A phenylalanine, the only one in the site, projected from a helix of the target, an ArsR/SmtB family transcription factor from Micrococcaceae. The site also held small residues, among them serines, prolines and an alanine, and several basic side chains. The binder was a nanobody (VHH), numbered here sequentially along its chain. All structures and outcomes were computed, and any effect on binding is a prediction rather than a measurement.

Target sequence: MVSPIRIVQTWPQEVDMALSAFGNPARLEVLCFLHDHGPSYFGNILEGVGSSPSSLARTLKFLEQDLGVITGDVPLGERKGRAPRYSLNEDKVRKAINGLRTRLLD

Starting nanobody: QVQLQESGGGLVQPGGSLRLSCAASGSLPSDSFMGWYRQPPGKQREWVATIDDEGTELYADSVKGRFAISRDNAKNTVYLQMNDLKPEDTAVYYCNAFDDFGESWGQGTQVTVSS

Each round made replacements in the nanobody and was compared with the reference, the best design up to that point.

## Round 1: L58F

L58F, in CDR2, scored above the starting design and became the reference. The model had been unable to place the starting nanobody reliably, whereas F58 now rested against target F42 and A57. Its broad aromatic ring probably suited this nonpolar patch better than leucine did.

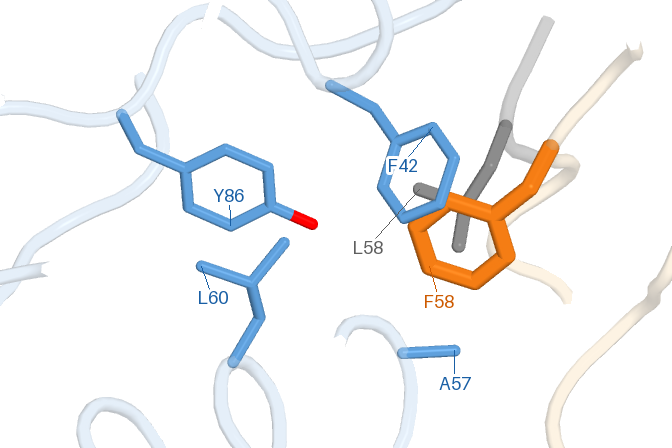
L58F is shown with target F42, A57, L60 and Y86, with the old side chain in gray, the new one in orange and target residues in blue. In every panel, a dashed line is a polar contact in that particular model; the text counts only contacts that most of the models share.

## Round 2: E57K

E57K, also in CDR2, scored far below the reference. The glutamate had lain against target K80 and hydrogen-bonded to the backbone of G81, but with lysine the complex had no dependable arrangement. A positive charge was plausibly unwelcome beside a loop carrying R79 and K80.

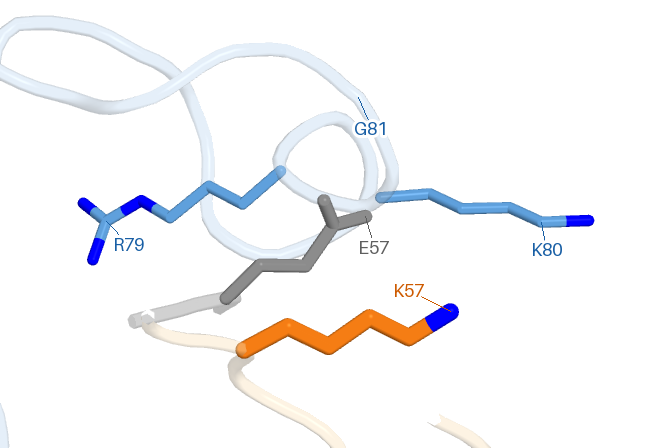
E57K is shown beside target R79, K80 and G81.

## Round 3: E57W/F58W/F98Y

The combination E57W/F58W/F98Y was inferior by the score. It altered both CDR2 residues just discussed and F98 of CDR3, which had leaned on target S54 and R58. All three side chains grew, but the resulting pose was too uncertain to show which was responsible.

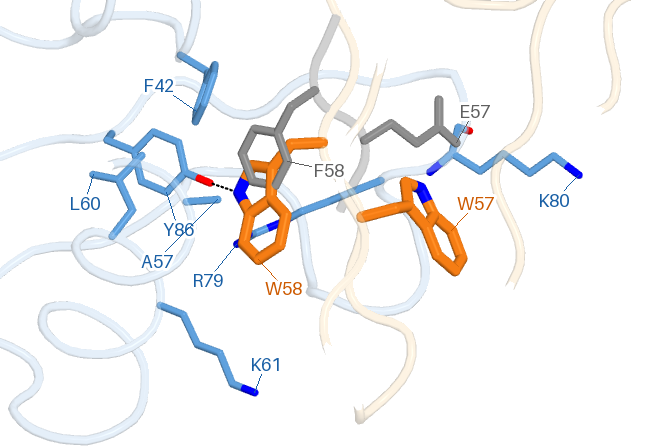
F58W and E57W are shown with target F42, A57, L60, K61, R79, K80 and Y86.

## Round 4: T50I

With T50I in CDR2, the design scored far above the reference and took its place. Threonine had made no consistent contact, while isoleucine reached target P53 and S54. The larger, nonpolar side chain probably filled space against the proline ring.

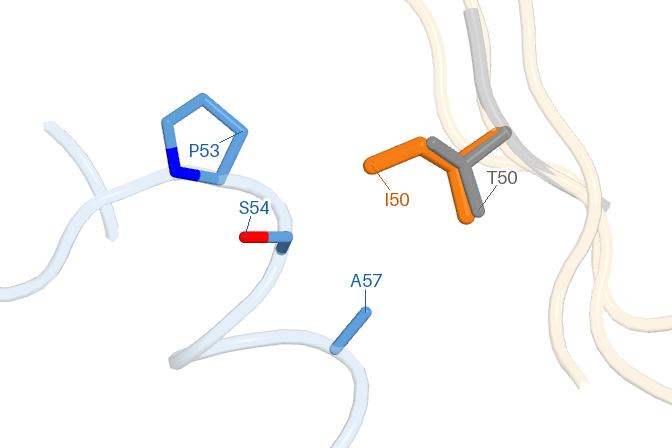
T50I is shown with target P53, S54 and A57.

## Round 5: D100W

D100W, in CDR3, scored below the reference. The aspartate's salt bridge to target R58 gave way to an indole lying against R58 and F62. Since the extra contact brought no benefit, a bulky ring seemed poorly suited to this position.

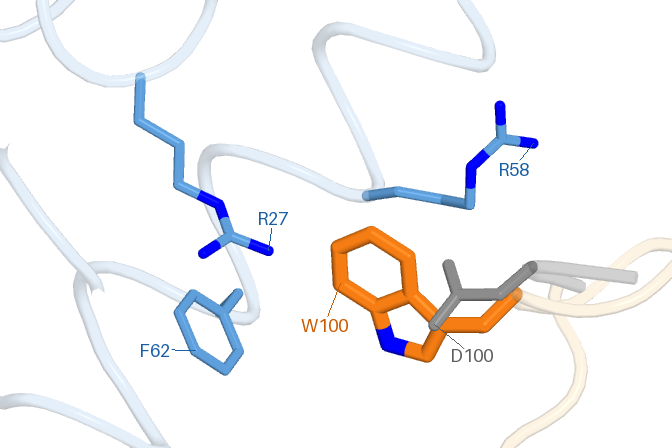
D100W is shown with target R27, R58 and F62.

## Round 6: E54D/E57I/F58L

By the score, the CDR2 combination E54D/E57I/F58L was far inferior. D54 formed a salt bridge with target K61, where glutamate had only grazed Q65, L76 and G77. However, I57 could not hydrogen-bond to target G81 as glutamate had, and L58 kept target F42 but lost A57. Nanobody T56 also parted from target R79 and P84. These losses may have outweighed the new ion pair, though no single replacement could be blamed.

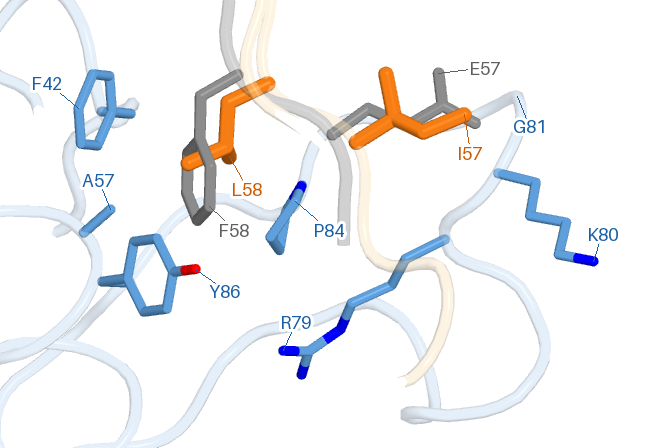
F58L and E57I are shown with target F42, A57, R79, K80, G81, P84 and Y86.

## Round 7: F98A

On its own, F98A scored far below the reference. The CDR3 ring had covered target S54 and R58, and alanine offered only a backbone hydrogen bond to R58. With the surrounding nanobody residues unchanged, removing the ring probably left a gap.

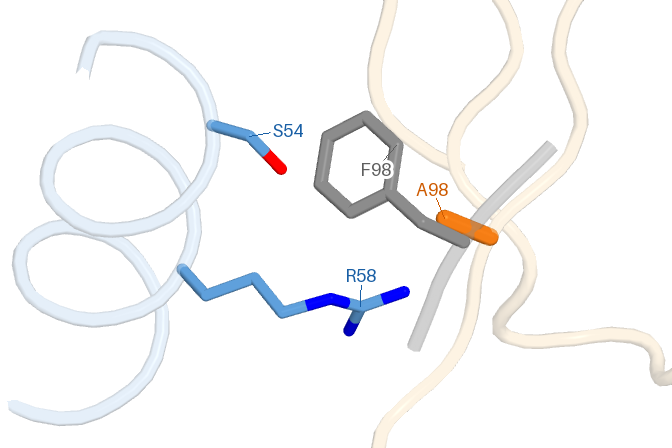
F98A is shown with target S54 and R58.

## Round 8: D31V/F33I/F58I

D31V/F33I/F58I proved far inferior by the score. In CDR1, V31 lost the aspartate's faint contact with target K61, and I33 retained target A57 and R58 but no longer reached K61. I58 touched target F42 without A57, as leucine had. Nanobody Y37 and N96 gained hydrogen bonds to target S54, while the D100 salt bridge disappeared. Replacing two rings with smaller side chains may have thinned the packing, but the effects could not be separated.

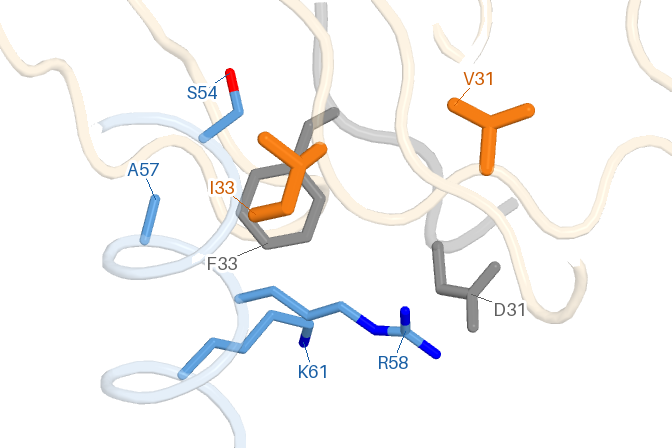
F33I and D31V are shown with target S54, A57, R58 and K61.

## Round 9: I50S

I50S scored far below the reference. Serine failed to hold the isoleucine's contacts with target P53 and S54, and the nanobody shifted. Its F33 moved from target R58 and K61 onto P53 and S54, and its T56 lost the hydrogen bond to R79. Together with the earlier threonine, this suggested that nonpolar bulk at position 50 helped seat the binder.

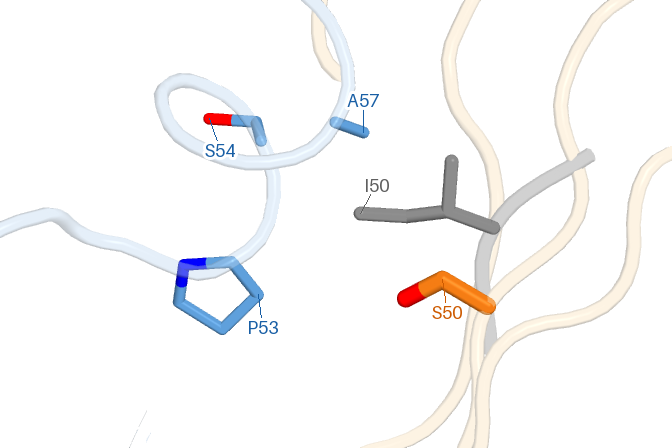
I50S is shown with target P53, S54 and A57.

## Round 10: D52I

The CDR2 replacement D52I was inferior by the score. Aspartate had only brushed target K61 and Q65, whereas isoleucine lay against K61. Nanobody E54 gained a hydrogen bond to target Q65, F58 reached Y86, and I50 traded S54 for A57. These mostly added contacts did not explain the decline.

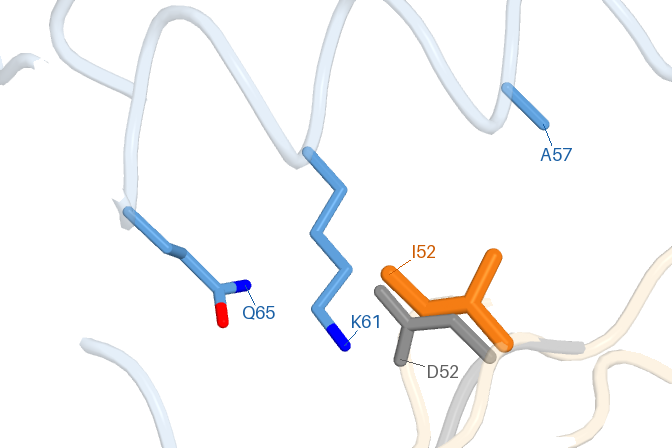
D52I is shown with target A57, K61 and Q65.

## Round 11: D99W

D99W, in CDR3, scored about level with the reference, which was retained. Aspartate had scarcely met target R58, and tryptophan found no lasting partner. The position probably lay too far to the edge for its chemistry to matter much.

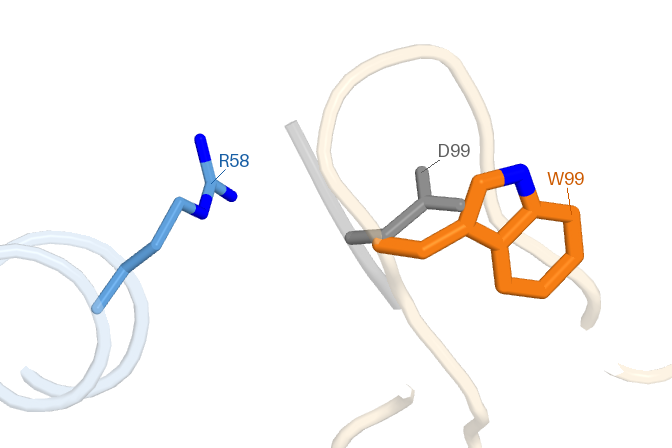
D99W is shown with target R58.

## Round 12: E57W

Made alone, E57W scored far below the reference. The indole spread across target K80, G81, R82 and A83, and a hydrogen bond to the R79 backbone replaced the one to G81. Meanwhile nanobody T56 lost target R79 and P84, and I50 lost S54. The ring apparently gained its contacts at the expense of neighbouring ones, and it removed an acid from beside a basic loop.

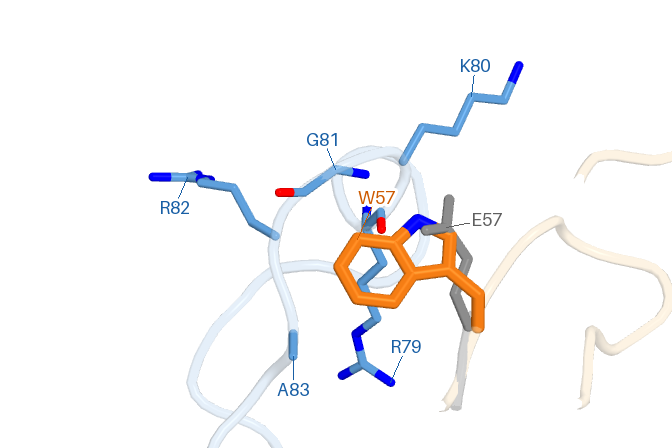
E57W is shown with target R79, K80, G81, R82 and A83.

## Round 13: F33P/D52L/F98A

F33P/D52L/F98A was superior by the score, and all three replacements were carried forward. P33 kept the phenylalanine's contacts with target A57 and R58 but gave up K61. L52 settled against target A57 and K61, where aspartate had contributed little, and A98 touched only S54. Framework Y37 now met target P53 and hydrogen-bonded to both the side chain and backbone of S54, although I50 lost S54.

F98A had been costly alone, so its effect evidently depended on its surroundings. Removing both rings while adding leucine may have let the target helix sit differently against the nanobody, but the credit belonged to the set.

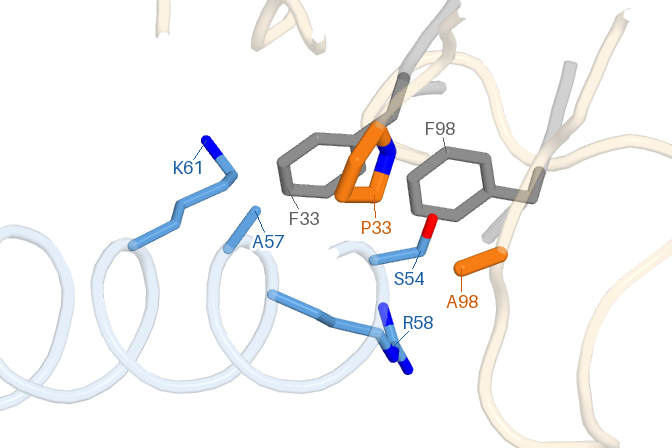
F33P and F98A are shown with target S54, A57, R58 and K61.

## Round 14: P33S

P33S left the score essentially unchanged, and proline was kept. Serine lost target A57 and only skimmed R58, and nanobody Y37 let go of P53 and S54. In exchange, nanobody D31 formed a salt bridge and a backbone hydrogen bond with target R58, and E103 bonded to S54. The two sets of contacts appeared roughly to balance.

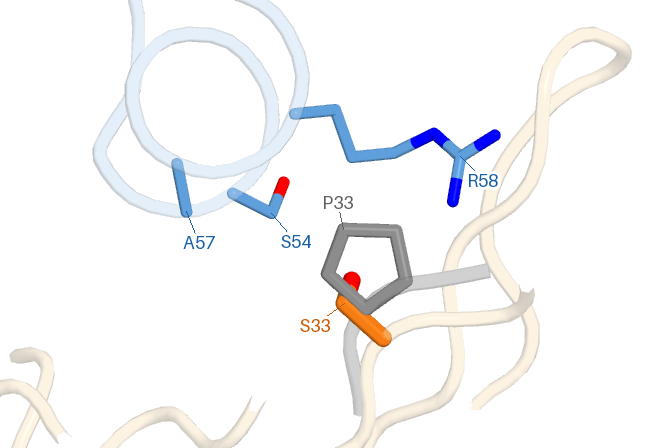
P33S is shown with target S54, A57 and R58.

## Round 15: L52W

L52W was far inferior to the reference by the score. Leucine had fitted against target A57 and K61, while tryptophan lay on L60 and K61 and hydrogen-bonded to the A57 backbone. Nearby, nanobody E54 lost its packing against target Q65, E57 its bond to G81, and F58 its contact with A57. The indole was probably too large to fit without displacing the rest of CDR2.

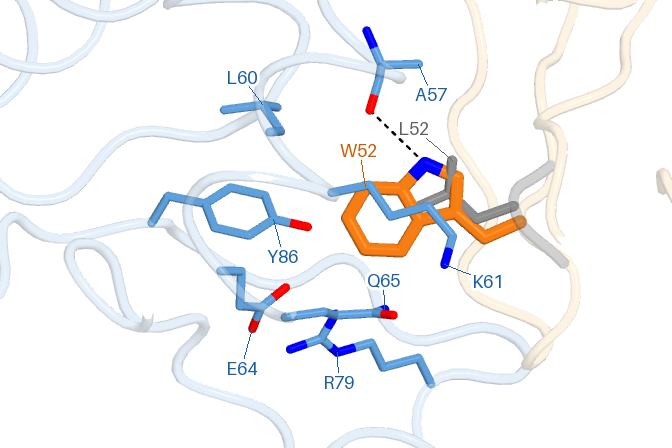
L52W is shown with target A57, L60, K61, E64, Q65, R79 and Y86.

## Round 16: I50T/L52M/E54D

Together, I50T/L52M/E54D scored far below the reference. T50 made only glancing contact with target P53 and A57, while M52 preserved the leucine's partners. The shorter D54 still hydrogen-bonded to target Q65 but no longer lay against Q65 and L76. Nanobody Y37 and T56 lost their bonds to target S54 and R79, respectively. Round 4 made threonine a likely contributor, though it was not isolated here.

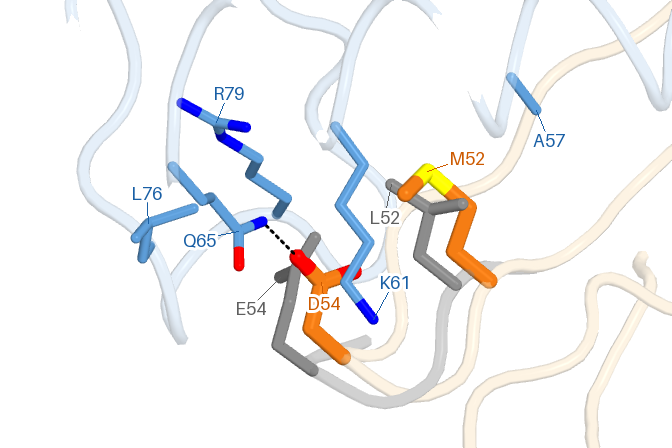
E54D and L52M are shown with target A57, K61, Q65, L76 and R79.

## Round 17: D100Q

D100Q scored on a par with the reference and was not adopted. The salt bridge to target R58 dwindled to a marginal contact at no evident cost. The charge therefore seemed dispensable in this design, and the earlier decline with tryptophan may have owed more to bulk.

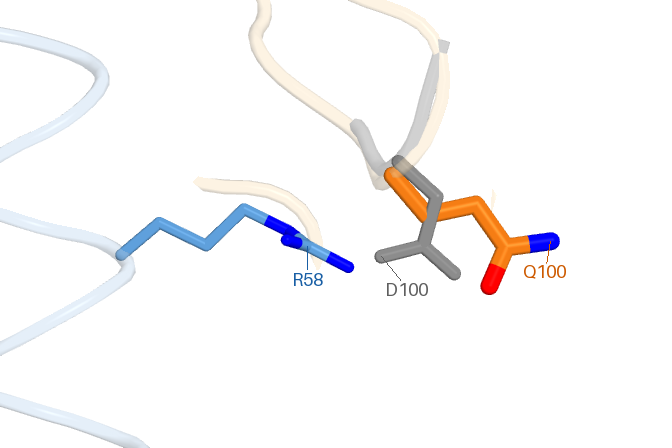
D100Q is shown with target R58.

## Round 18: P33T/I50M/E57V

The score placed P33T/I50M/E57V below the reference. T33 hydrogen-bonded to target R58 but left A57, M50 covered both P53 and S54, and V57 lay against K80 without the glutamate's bond to G81. As with serine at position 33, nanobody D31 paired with target R58 while Y37 lost its bonds to S54. Losing E57 was a plausible cause, given the earlier rounds, but the combination left this open.

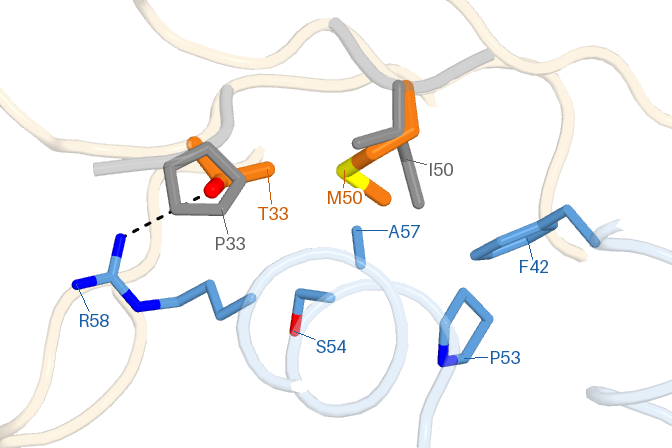
I50M and P33T are shown with target F42, P53, S54, A57 and R58.

## Round 19: E103Y

E103Y, in CDR3, was inferior by the score. Glutamate had hydrogen-bonded to target S52 and rested against S54, whereas tyrosine made no persistent contact. A flexible carboxylate probably suited these serines at the start of the helix better than a rigid ring.

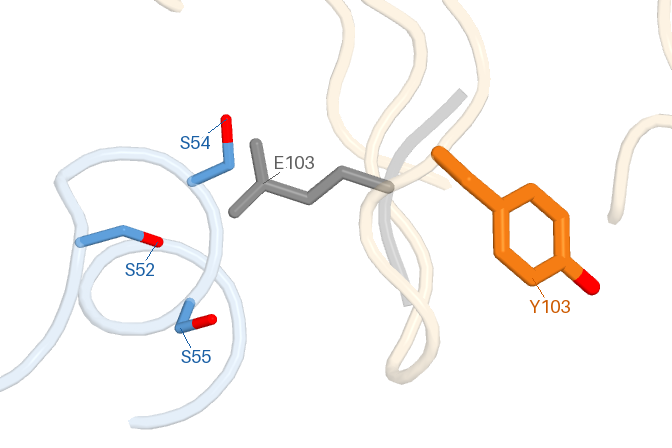
E103Y is shown with target S52, S54 and S55.

## The final design and the preferences of the site

The best design was that of round 13, which carried F33P/T50I/D52L/F58F's companion change F98A along with L58F. It scored far above the start, and its interface was predicted with confidence.

Final nanobody: QVQLQESGGGLVQPGGSLRLSCAASGSLPSDSPMGWYRQPPGKQREWVAIILDEGTEFYADSVKGRFAISRDNAKNTVYLQMNDLKPEDTAVYYCNAADDFGESWGQGTQVTVSS

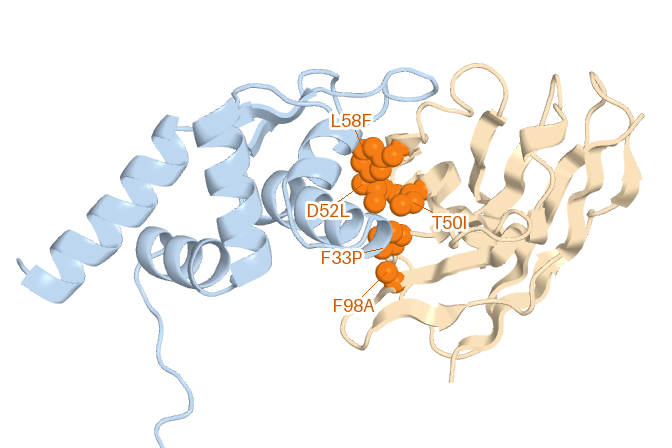
The final complex is shown with the target in pale blue, the binder in pale orange and side chains that differ from the start as orange spheres.

The predictions favored a nonpolar centre supplied largely by CDR2. Nanobody F58 provided an aromatic ring for target F42, A57 and Y86, I50 a hydrophobic side chain for P53, and L52 a medium-sized one for A57 and K61. Framework W47, which was never varied, lay against target F42, L46 and P53. Small residues at nanobody positions 33 and 98 were favored when introduced together with L52, and proline and serine served about equally at 33.

Around this centre, the predictions favored keeping acidic and polar residues. Nanobody E57 bonded to the target G81 backbone, and every design that replaced it scored lower. Nanobody T56 bonded to target R79, E54 to Q65, E103 to S52, and Y37 and N96 to S54, while D53 paired with K61. Position 99 tolerated tryptophan, and position 100 a neutral glutamine.

The predictions disfavored lysine at nanobody position 57, small polar residues at 50, alanine at 98 as an isolated change, and large aromatics at 52, 57, 100 and 103. Added contacts were a poor guide when they came at the cost of those that neighbouring residues already made.